Researcher: The target is LptE, a lipopolysaccharide assembly lipoprotein from Helicobacter anatolicus, possibly just one domain of it. The starting binder is an 83-residue minibinder.

Target: MKKFFLALTLFFMGCGYYPISHYSKKSLGDLVYVDLRINLSNTESSVELKDILNKAIVARFQRRLAEKDQADSIINLFLRTASDTSIATDTNGFTTFYRVNVEIVFNYENRFGKKGEFANAAYSDYAVSLEDPLITYSNRLEAIKEASIQCIDKFLAQMAYEGR

Starting binder: SFEDKARFFIRQLRNLARDYKENGGDLEPFRKIARPMFKRLLELIEENEDDEDAYELLEEAEELFREFYREFKEYERRRRYRR

Folding the sequences together gives this model.
């Protein structure tokens, strides 16, 4: 008995990744316009935060991103919350790690005029620099990007489900 | 933006003070960390002194420093009387 068949079986375990992208195209179309909004009254807003979240959008949509007049669907991403929780302390009781919890609301309209809304939440952890809060600031932005990617992935899975 | 970085700096200083109070922290470790953070915050504000928010942020930093100074004086007074 050769172990070739077992290795082939393990290789096919990764195939579930492809159907999500295909089925989300059925519900959203090939091209999407994505508009990012940050609530200035309830959430930190900066050029750096907007740039980081735009990088998350580009990372997940890639060549599907299009201008509004060329898109098959319009997606509005609204960053609702980015709240931090202490998850580790040093021996002096000072926080050394935070968890940032991110919630993003997705409003979409496809080319047939169907509209919908999903709220997705995710988290990522980041280290505190007790020597330089600007390092902590950069770590937090990266954690928000990582959590935002997870929220977008949940949205794409939701849209793939609707495209069945 | 300068404003977002400076407000984050102020928030981290407040988080440090909260951790000190809630976890029964030693004042000396707090002072060792907090003093360089204040220096860095003041340097950030000075580097951006032409920014429209710089005056307000300096006032916030000075008030925070006075608040922490009062806490240091109160702590030292209690320690001296408990000998």
């Amino acid at each position: 008995m050769k172990k070739f068949f077992l290795a082939l079986t393990l290789f096919f375990m990764g195939c579930g990744y492809y159907p999500i992208s295909h089925y989300s195209k059925k519900s959203l179309g090939d091209l999407v316009y994505v508009d990012l909004r940050i609530n200035l009254s309830n959430t930190e807003s900066s050029v750096e935060l907007k740039d980081i979240l735009n990088k998350a959008i580009v990372a997940r949509f890639q060549r599907r991103l299009a201008e509004k007049d060329q898109a098959d669907s319009i997606i509005n991403l609204f960053l609702r919350t980015a709240s931090d929780t202490s998850i580790a302390t040093d021996t002096n009781g000072f926080t050394t790690f935070y968890r940032v919890n991110v919630e993003i609301v997705f409003n979409y309209e496809n080319r047939f005029g169907k509209k919908g809304e999903f709220a997705n939440a995710a988290y990522s952890d980041y280290a505190v620099s007790l020597e330089d809060p600007l390092i902590t600031y950069s770590n937090r932005l990266e954690a928000i990007k990582e959590a935002s990617i997870q929220c977008i992935d949940k949205f794409l899975a939701q849209m793939a489900y609707e495209g069945r | 933006s300068f404003e977002d970085k400076a407000r984050f700096f102020i928030r981290q200083l407040r988080n440090l003070a909260r951790d000190y109070k809630e976890n029964g922290g030693d004042l000396e470790p707090f002072r060792k960390i907090a003093r360089p953070m204040f220096k860095r915050l003041l340097e950030l504000i000075e580097e951006n002194e032409d920014d429209e928010d710089a005056y307000e942020l300096l006032e916030e930093a000075e008030e925070l420093f006075r608040e922490f100074y009062r806490e240091f004086k109160e702590y030292e007074r209690r320690r001296r009387y408990r000998r």

Where does it sit?

Modeller: Two binder helices lie across a site spanning the target's loop around Phe94, its stretch from Val128 to Arg140, and a patch near Glu48. All structures and binding effects here are computed, not measured, and may be mistaken. Each trial changes the template, the best binder so far.

Researcher: In the binder, Asp4 touches target Ser46 and Phe30 rests on target Phe94. Would p.Asp4Asn with p.Phe30Ile disrupt binding?

Modeller: Yes, severely, the prediction says. No reliable bound arrangement emerges. Losing the aromatic pairing may matter, but either replacement could be responsible.

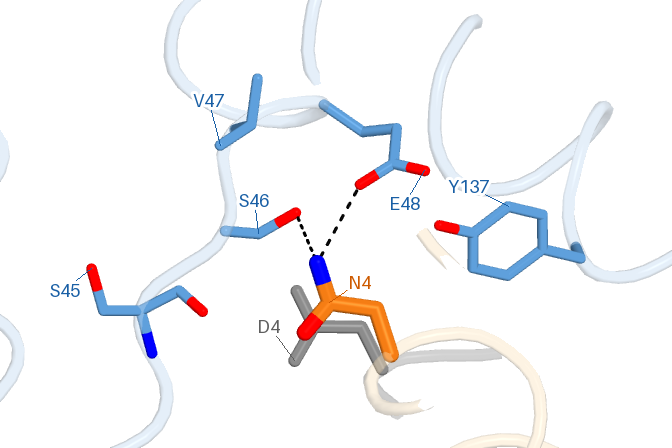
The p.Asp4Asn replacement near target Ser46 and Glu48, with the old side chain gray, the new one orange and target residues blue. Throughout, dashed lines are the polar contacts of just the one model drawn; the discussion ignores those that don't recur across predictions.

Researcher: Asn23 hydrogen-bonds to the backbone of target Gly93. Is p.Asn23His worth synthesizing for tighter binding, with p.Phe30Met at the Phe94 contact?

Modeller: No, it is predicted to bind worse. His23 touches Gly93 without the hydrogen bond, and Met30 still meets Phe94, perhaps fitting less well than a ring.

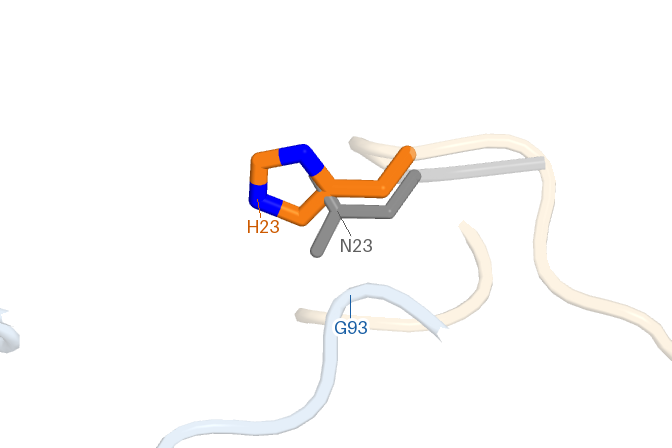
The p.Asn23His replacement beside target Gly93.

Researcher: Tyr20 grazes target Phe94. With p.Tyr20Leu, plus p.Asn23Asp at the Gly93 contact, would the binder lose grip?

Modeller: Yes, its predicted grip loosens greatly, and its placement becomes uncertain. Aspartate cannot donate a hydrogen bond as asparagine can, which might contribute.

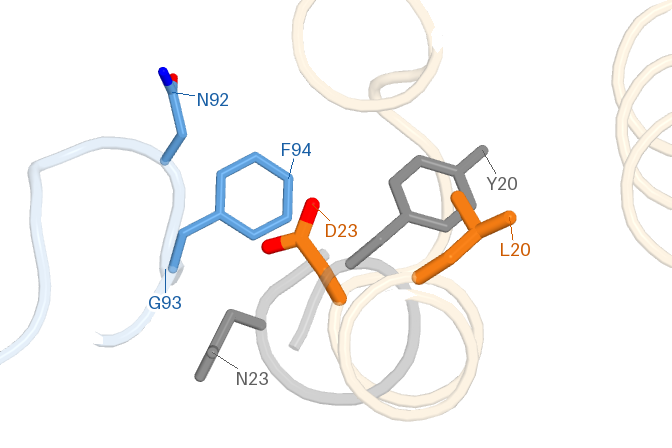
The p.Asn23Asp and p.Tyr20Leu replacements near target Gly93 and Phe94.

Researcher: Phe8 lies against target Thr136, Tyr137 and Arg140. Asp19 touches target Phe94 and hydrogen-bonds to Thr95. Keep or toss p.Phe8Leu with p.Asp19Leu?

Modeller: Toss; predicted binding is far worse, with no dependable complex. Leucine offers neither a flat ring nor side-chain hydrogen bonds, so both positions could suffer.

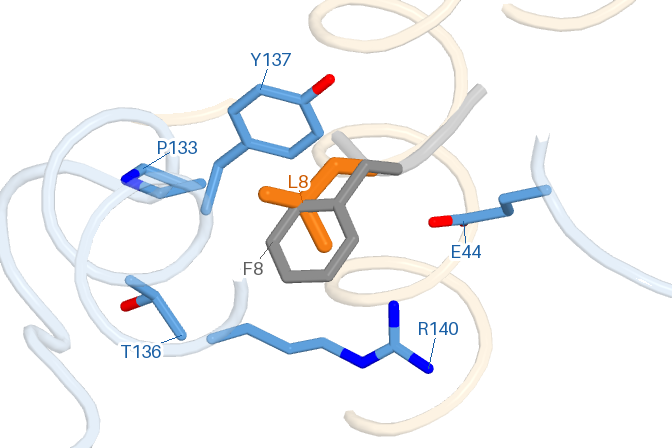
The p.Phe8Leu replacement, laid onto the earlier design's pose, near target Thr136, Tyr137 and Arg140.

Researcher: Asn15 hydrogen-bonds to target Tyr98. Would p.Asn15His disrupt binding, together with p.Phe8Met at the Tyr137 contact?

Modeller: Yes, the predicted loss is large, and docking is unreliable. Flexible methionine may substitute poorly for the ring, though histidine could also be at fault.

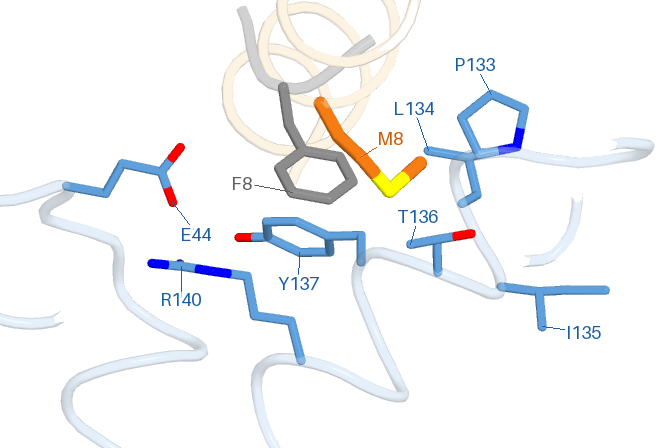
The p.Phe8Met replacement, laid onto the earlier design's pose, near target Thr136, Tyr137 and Arg140.

Researcher: Back at the contacts with target Ser46 and Phe94, is p.Asp4Tyr with p.Phe30Tyr worth making?

Modeller: No, it is expected to bind far worse, with no trustworthy placement. Extra bulk at either position might be hard to accommodate.

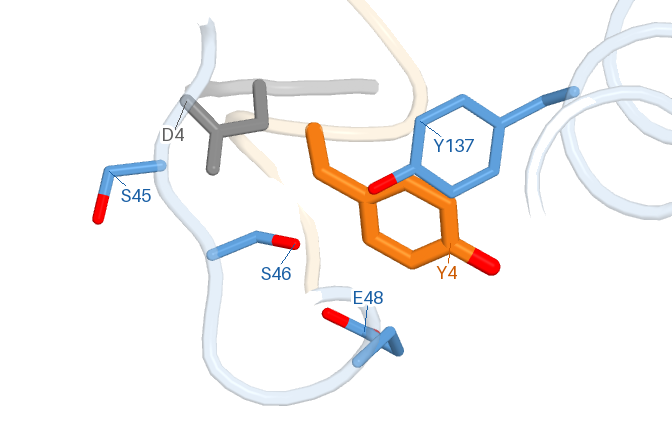
The p.Asp4Tyr replacement, laid onto the earlier design's pose, near target Ser46 and Glu48.

Researcher: Phe9 contacts target Pro133 and Leu134, and Arg40 brushes that leucine. Would p.Phe9Val with p.Arg40Lys loosen the grip?

Modeller: No, the predicted grip tightens, and this becomes the template. Val9 retains the Pro133 contact, while Lys40 touches Pro133 and forms a salt bridge with target Asp132. Charge pairing or reduced bulk could explain the gain.

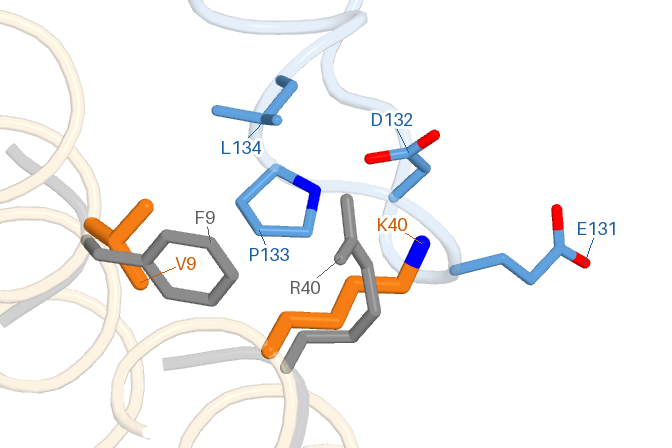
The p.Phe9Val and p.Arg40Lys replacements near target Asp132, Pro133 and Leu134.

Researcher: Asp4 now touches target Tyr137 and sits near the like-charged Glu48. Phe8 still meets target Thr136, Tyr137 and Arg140. Keep or toss p.Asp4Ser with p.Phe8Leu?

Modeller: Toss; modelled binding falls sharply, leaving no credible complex. Any relief from repulsion apparently cannot offset what is lost, possibly the ring's broad contact.

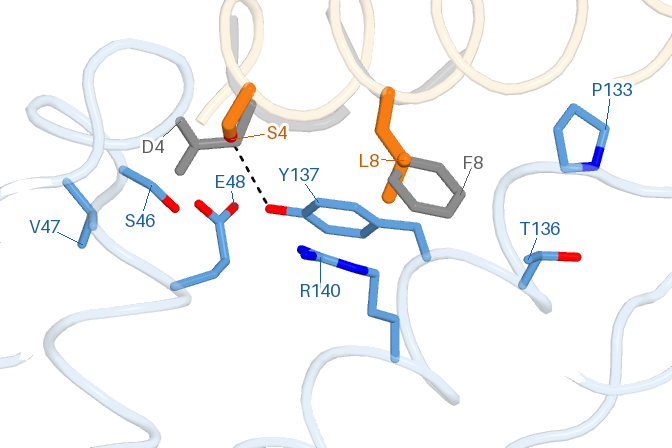
The p.Asp4Ser and p.Phe8Leu replacements near target Glu48, Tyr137 and Arg140.

Researcher: Asp19 bonds to target Thr95, while Glu22 has no lasting target contact. Would p.Asp19Gln with p.Glu22Ala disrupt binding?

Modeller: No, predicted binding looks undisturbed, and the template stays. Gln19 preserves aspartate's contacts and adds a hydrogen bond to target Tyr98. The binder's Phe30 contact and Lys40 salt bridge disappear, perhaps cancelling any benefit.

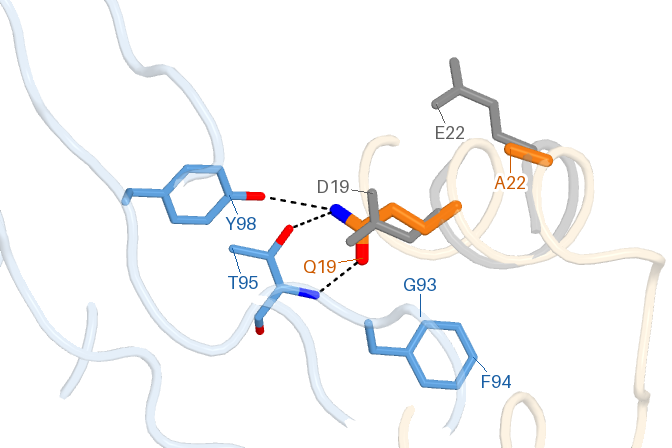
The p.Asp19Gln and p.Glu22Ala replacements, shown with target Phe94, Thr95 and Tyr98.

Researcher: With Asp4 near target Glu48 and Asp19 bonded to target Thr95, is p.Asp4Lys with p.Asp19Leu worth synthesizing?

Modeller: No, predicted binding is much weaker, and no convincing arrangement appears. Lysine could in principle attract Glu48, but leucine's side chain cannot bond to Thr95, which may matter more.

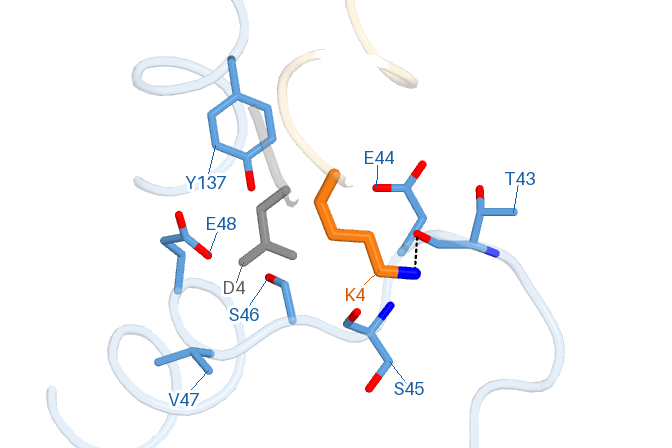
The p.Asp4Lys replacement near target Ser46, Glu48 and Tyr137.

Researcher: Leu16 leans on target Phe94, and Asn23 bonds to target Gly93. Would p.Leu16Ile with p.Asn23Gln cost grip?

Modeller: No, the modelled grip stays about the same, as does the template. Ile16 keeps the Phe94 contact, and Gln23 shifts to target Asn92. Both the Gly93 bond and the Lys40 salt bridge go, so neither seems essential.

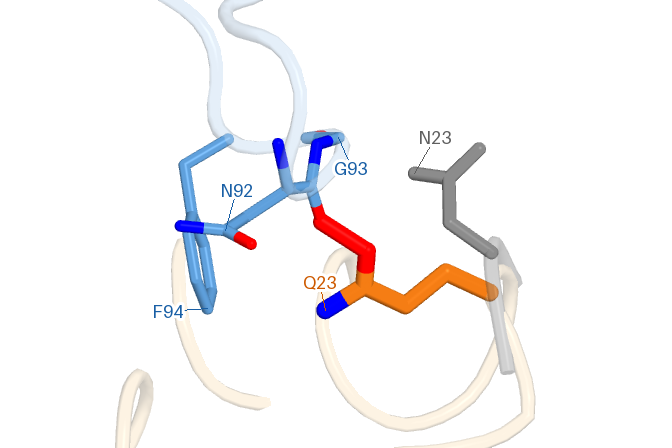
The p.Asn23Gln replacement near target Asn92, Gly93 and Phe94.

Researcher: Arg11 skims target Asn42 and Glu44, and Gln12 skims target Tyr98 and Thr136. Keep or toss p.Arg11Asn with p.Gln12Asn?

Modeller: Toss; predicted binding worsens. Asn11 makes no persistent contact, and Asn12 only grazes target Pro133 and Thr136. The shorter side chains may lack reach.

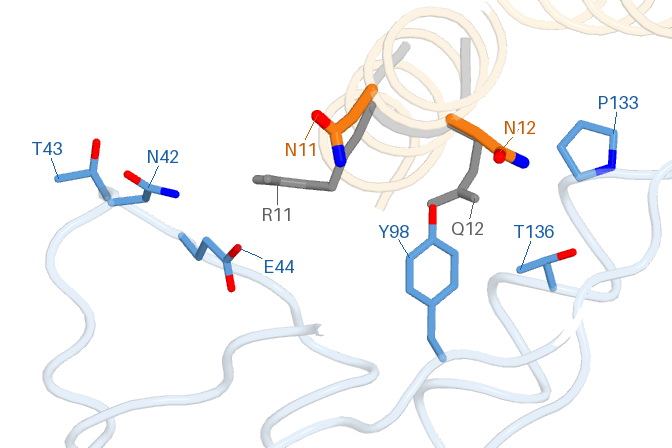
The p.Arg11Asn and p.Gln12Asn replacements near target Glu44, Pro133 and Thr136.

Researcher: Glu3 has no stable target contact. Would p.Glu3Ala disrupt binding, with p.Asp19Gln at the Thr95 contact?

Modeller: No, computed binding is about level, so neither is carried forward. Ala3 stays clear, and Gln19 again bonds to target Thr95 and Tyr98. Position 19 apparently does not need a charge.

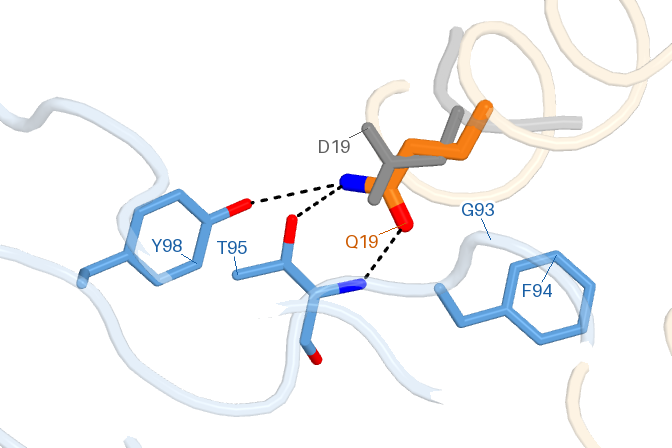
The p.Asp19Gln replacement near target Phe94, Thr95 and Tyr98.

Researcher: Lys40 pairs with target Asp132 and touches Pro133. Is p.Lys40Pro worth making, with p.Asp19Leu at the Thr95 contact?

Modeller: No, expected binding is far worse, and the binder cannot be placed reliably. Proline may distort the second helix, while leucine again removes the polar group facing Thr95.

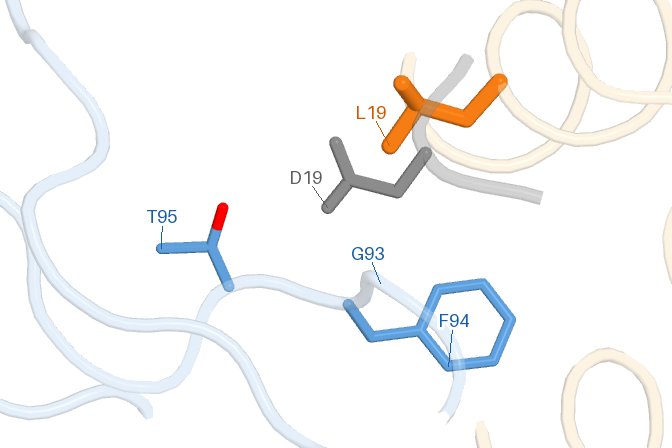
The p.Asp19Leu replacement near target Gly93, Phe94 and Thr95.

Researcher: Arg18 lightly touches target Tyr98, beside Asp19's bonds to target Thr95. Would p.Arg18Lys with p.Asp19Asn lose grip?

Modeller: Yes, the predicted grip loosens. Lys18 holds no steady contact, Asn19 merely brushes target Gly93 and Thr95, and binder Asn23 loses its close fit against Gly93. Since glutamine kept the Thr95 bonds, geometry may matter as well as polarity.

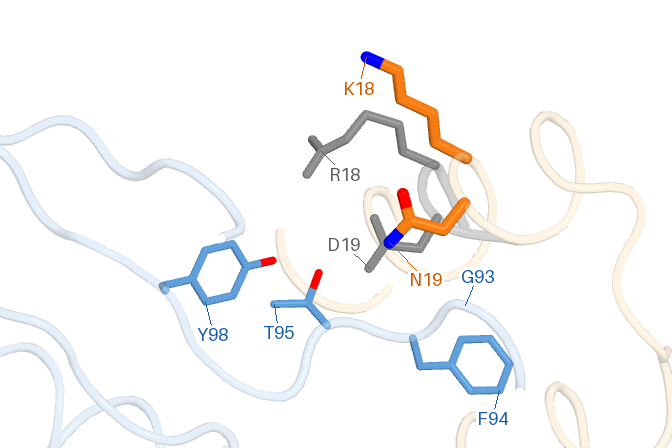
The p.Asp19Asn and p.Arg18Lys replacements near target Gly93, Thr95 and Tyr98.

Researcher: Arg11 only skims target Asn42 and Glu44, and Asp26, in a binder loop, makes no regular contact. Keep or toss p.Arg11Tyr with p.Asp26Ser?

Modeller: Keep; predicted binding improves, giving a new template. Tyr11 hydrogen-bonds to target Asp84, while Ser26 stays away. Binder Gln12 and Asn15 settle against target Thr136 and Tyr98, though the Lys40 salt bridge goes. Tyrosine's reach and hydroxyl plausibly help, but its effect is not isolated.

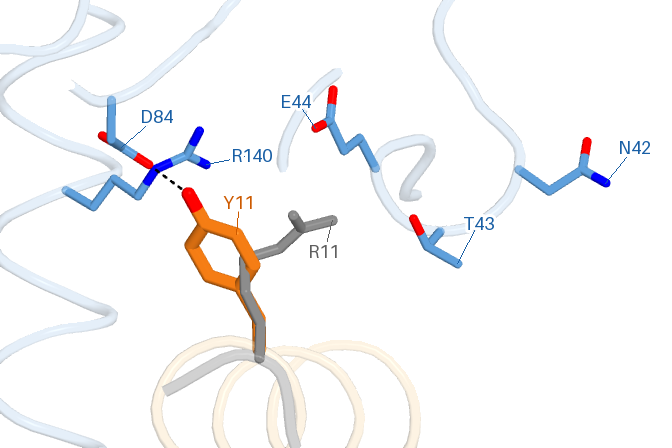
The p.Arg11Tyr replacement near target Glu44, Asp84 and Arg140.

Researcher: Leu16 rests on target Phe94, and Arg18 grazes target Tyr98. Would p.Leu16Asn with p.Arg18Tyr disrupt binding?

Modeller: Yes, predicted binding weakens. Asn16 makes only glancing contact with target Phe94 and Leu130, and Tyr18 has none that lasts. Given that isoleucine was tolerated, position 16 probably prefers a hydrophobic side chain.

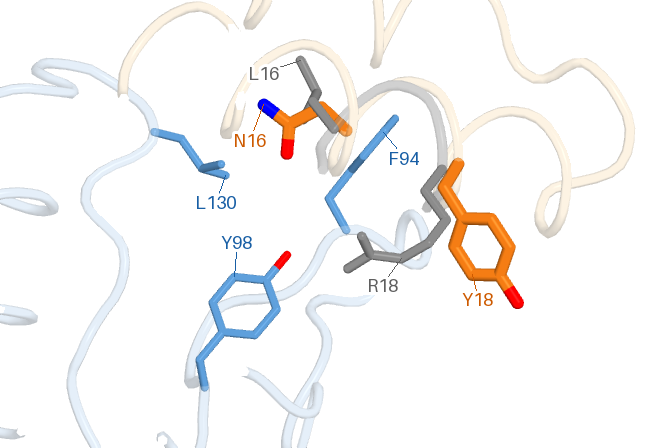
The p.Leu16Asn and p.Arg18Tyr replacements near target Phe94, Tyr98 and Leu130.

Researcher: Pro36 has no consistent target contact, while Met37 lies against target Leu130 and Pro133. Is p.Pro36Lys with p.Met37Val worth synthesizing?

Modeller: Yes, likely worth it: predicted binding improves, and both enter the template. Lys36 forms a salt bridge with target Glu131, and Val37 touches Glu131 and Pro133, though binder Lys40 loses a contact with target Leu134. The charge pair may help, as may removing proline from a helix.

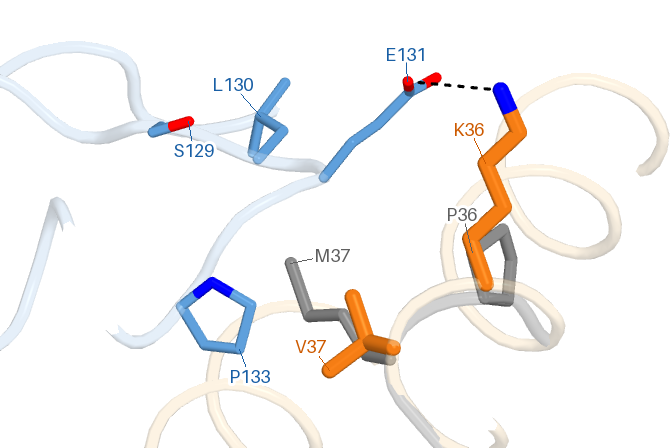
The p.Met37Val and p.Pro36Lys replacements near target Leu130, Glu131 and Pro133.

Researcher: Which design is best overall?

Modeller: That last one, carrying p.Phe9Val, p.Arg11Tyr, p.Asp26Ser, p.Pro36Lys, p.Met37Val and p.Arg40Lys. It is predicted to bind far better than the start, with a confidently modelled interface.

Final binder: SFEDKARFVIYQLRNLARDYKENGGSLEPFRKIARKVFKKLLELIEENEDDEDAYELLEEAEELFREFYREFKEYERRRRYRR

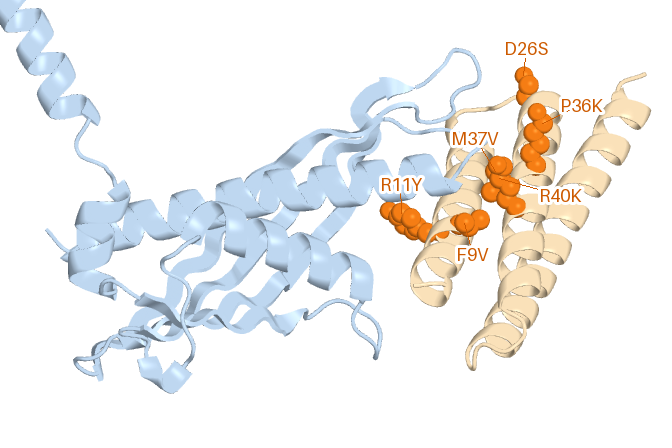
The whole final complex, with the target pale blue, the binder pale orange and side chains that differ from the start as orange spheres.

Researcher: What does this target want from a binder?

Modeller: The predictions favor hydrophobic cover for target Phe94, from binder Leu16, Tyr20, Phe30 and Ile33, and an aromatic ring at binder position 8 against target Thr136, Tyr137 and Arg140. Compact valines at binder positions 9 and 37 suit target Pro133.

Around those, they favor well-placed polar groups: aspartate or glutamine at binder position 19 for target Thr95, and asparagine or glutamine at 23 for the same loop. Binder Tyr11 serves target Asp84, Gln12 serves target Thr136 and the nearby backbone, and Asn15 and Arg18 serve target Tyr98. Lysines at binder positions 36 and 40 face the target's acidic Glu131 and Asp132.

They argue against leucine or asparagine at 19, asparagine at 16, proline at 40, and replacing Phe8 or Phe30. Every variant replacing Asp4 also fared far worse, despite its like-charged neighbor on the target. Because all replacements came in pairs, these preferences for single positions remain inferences.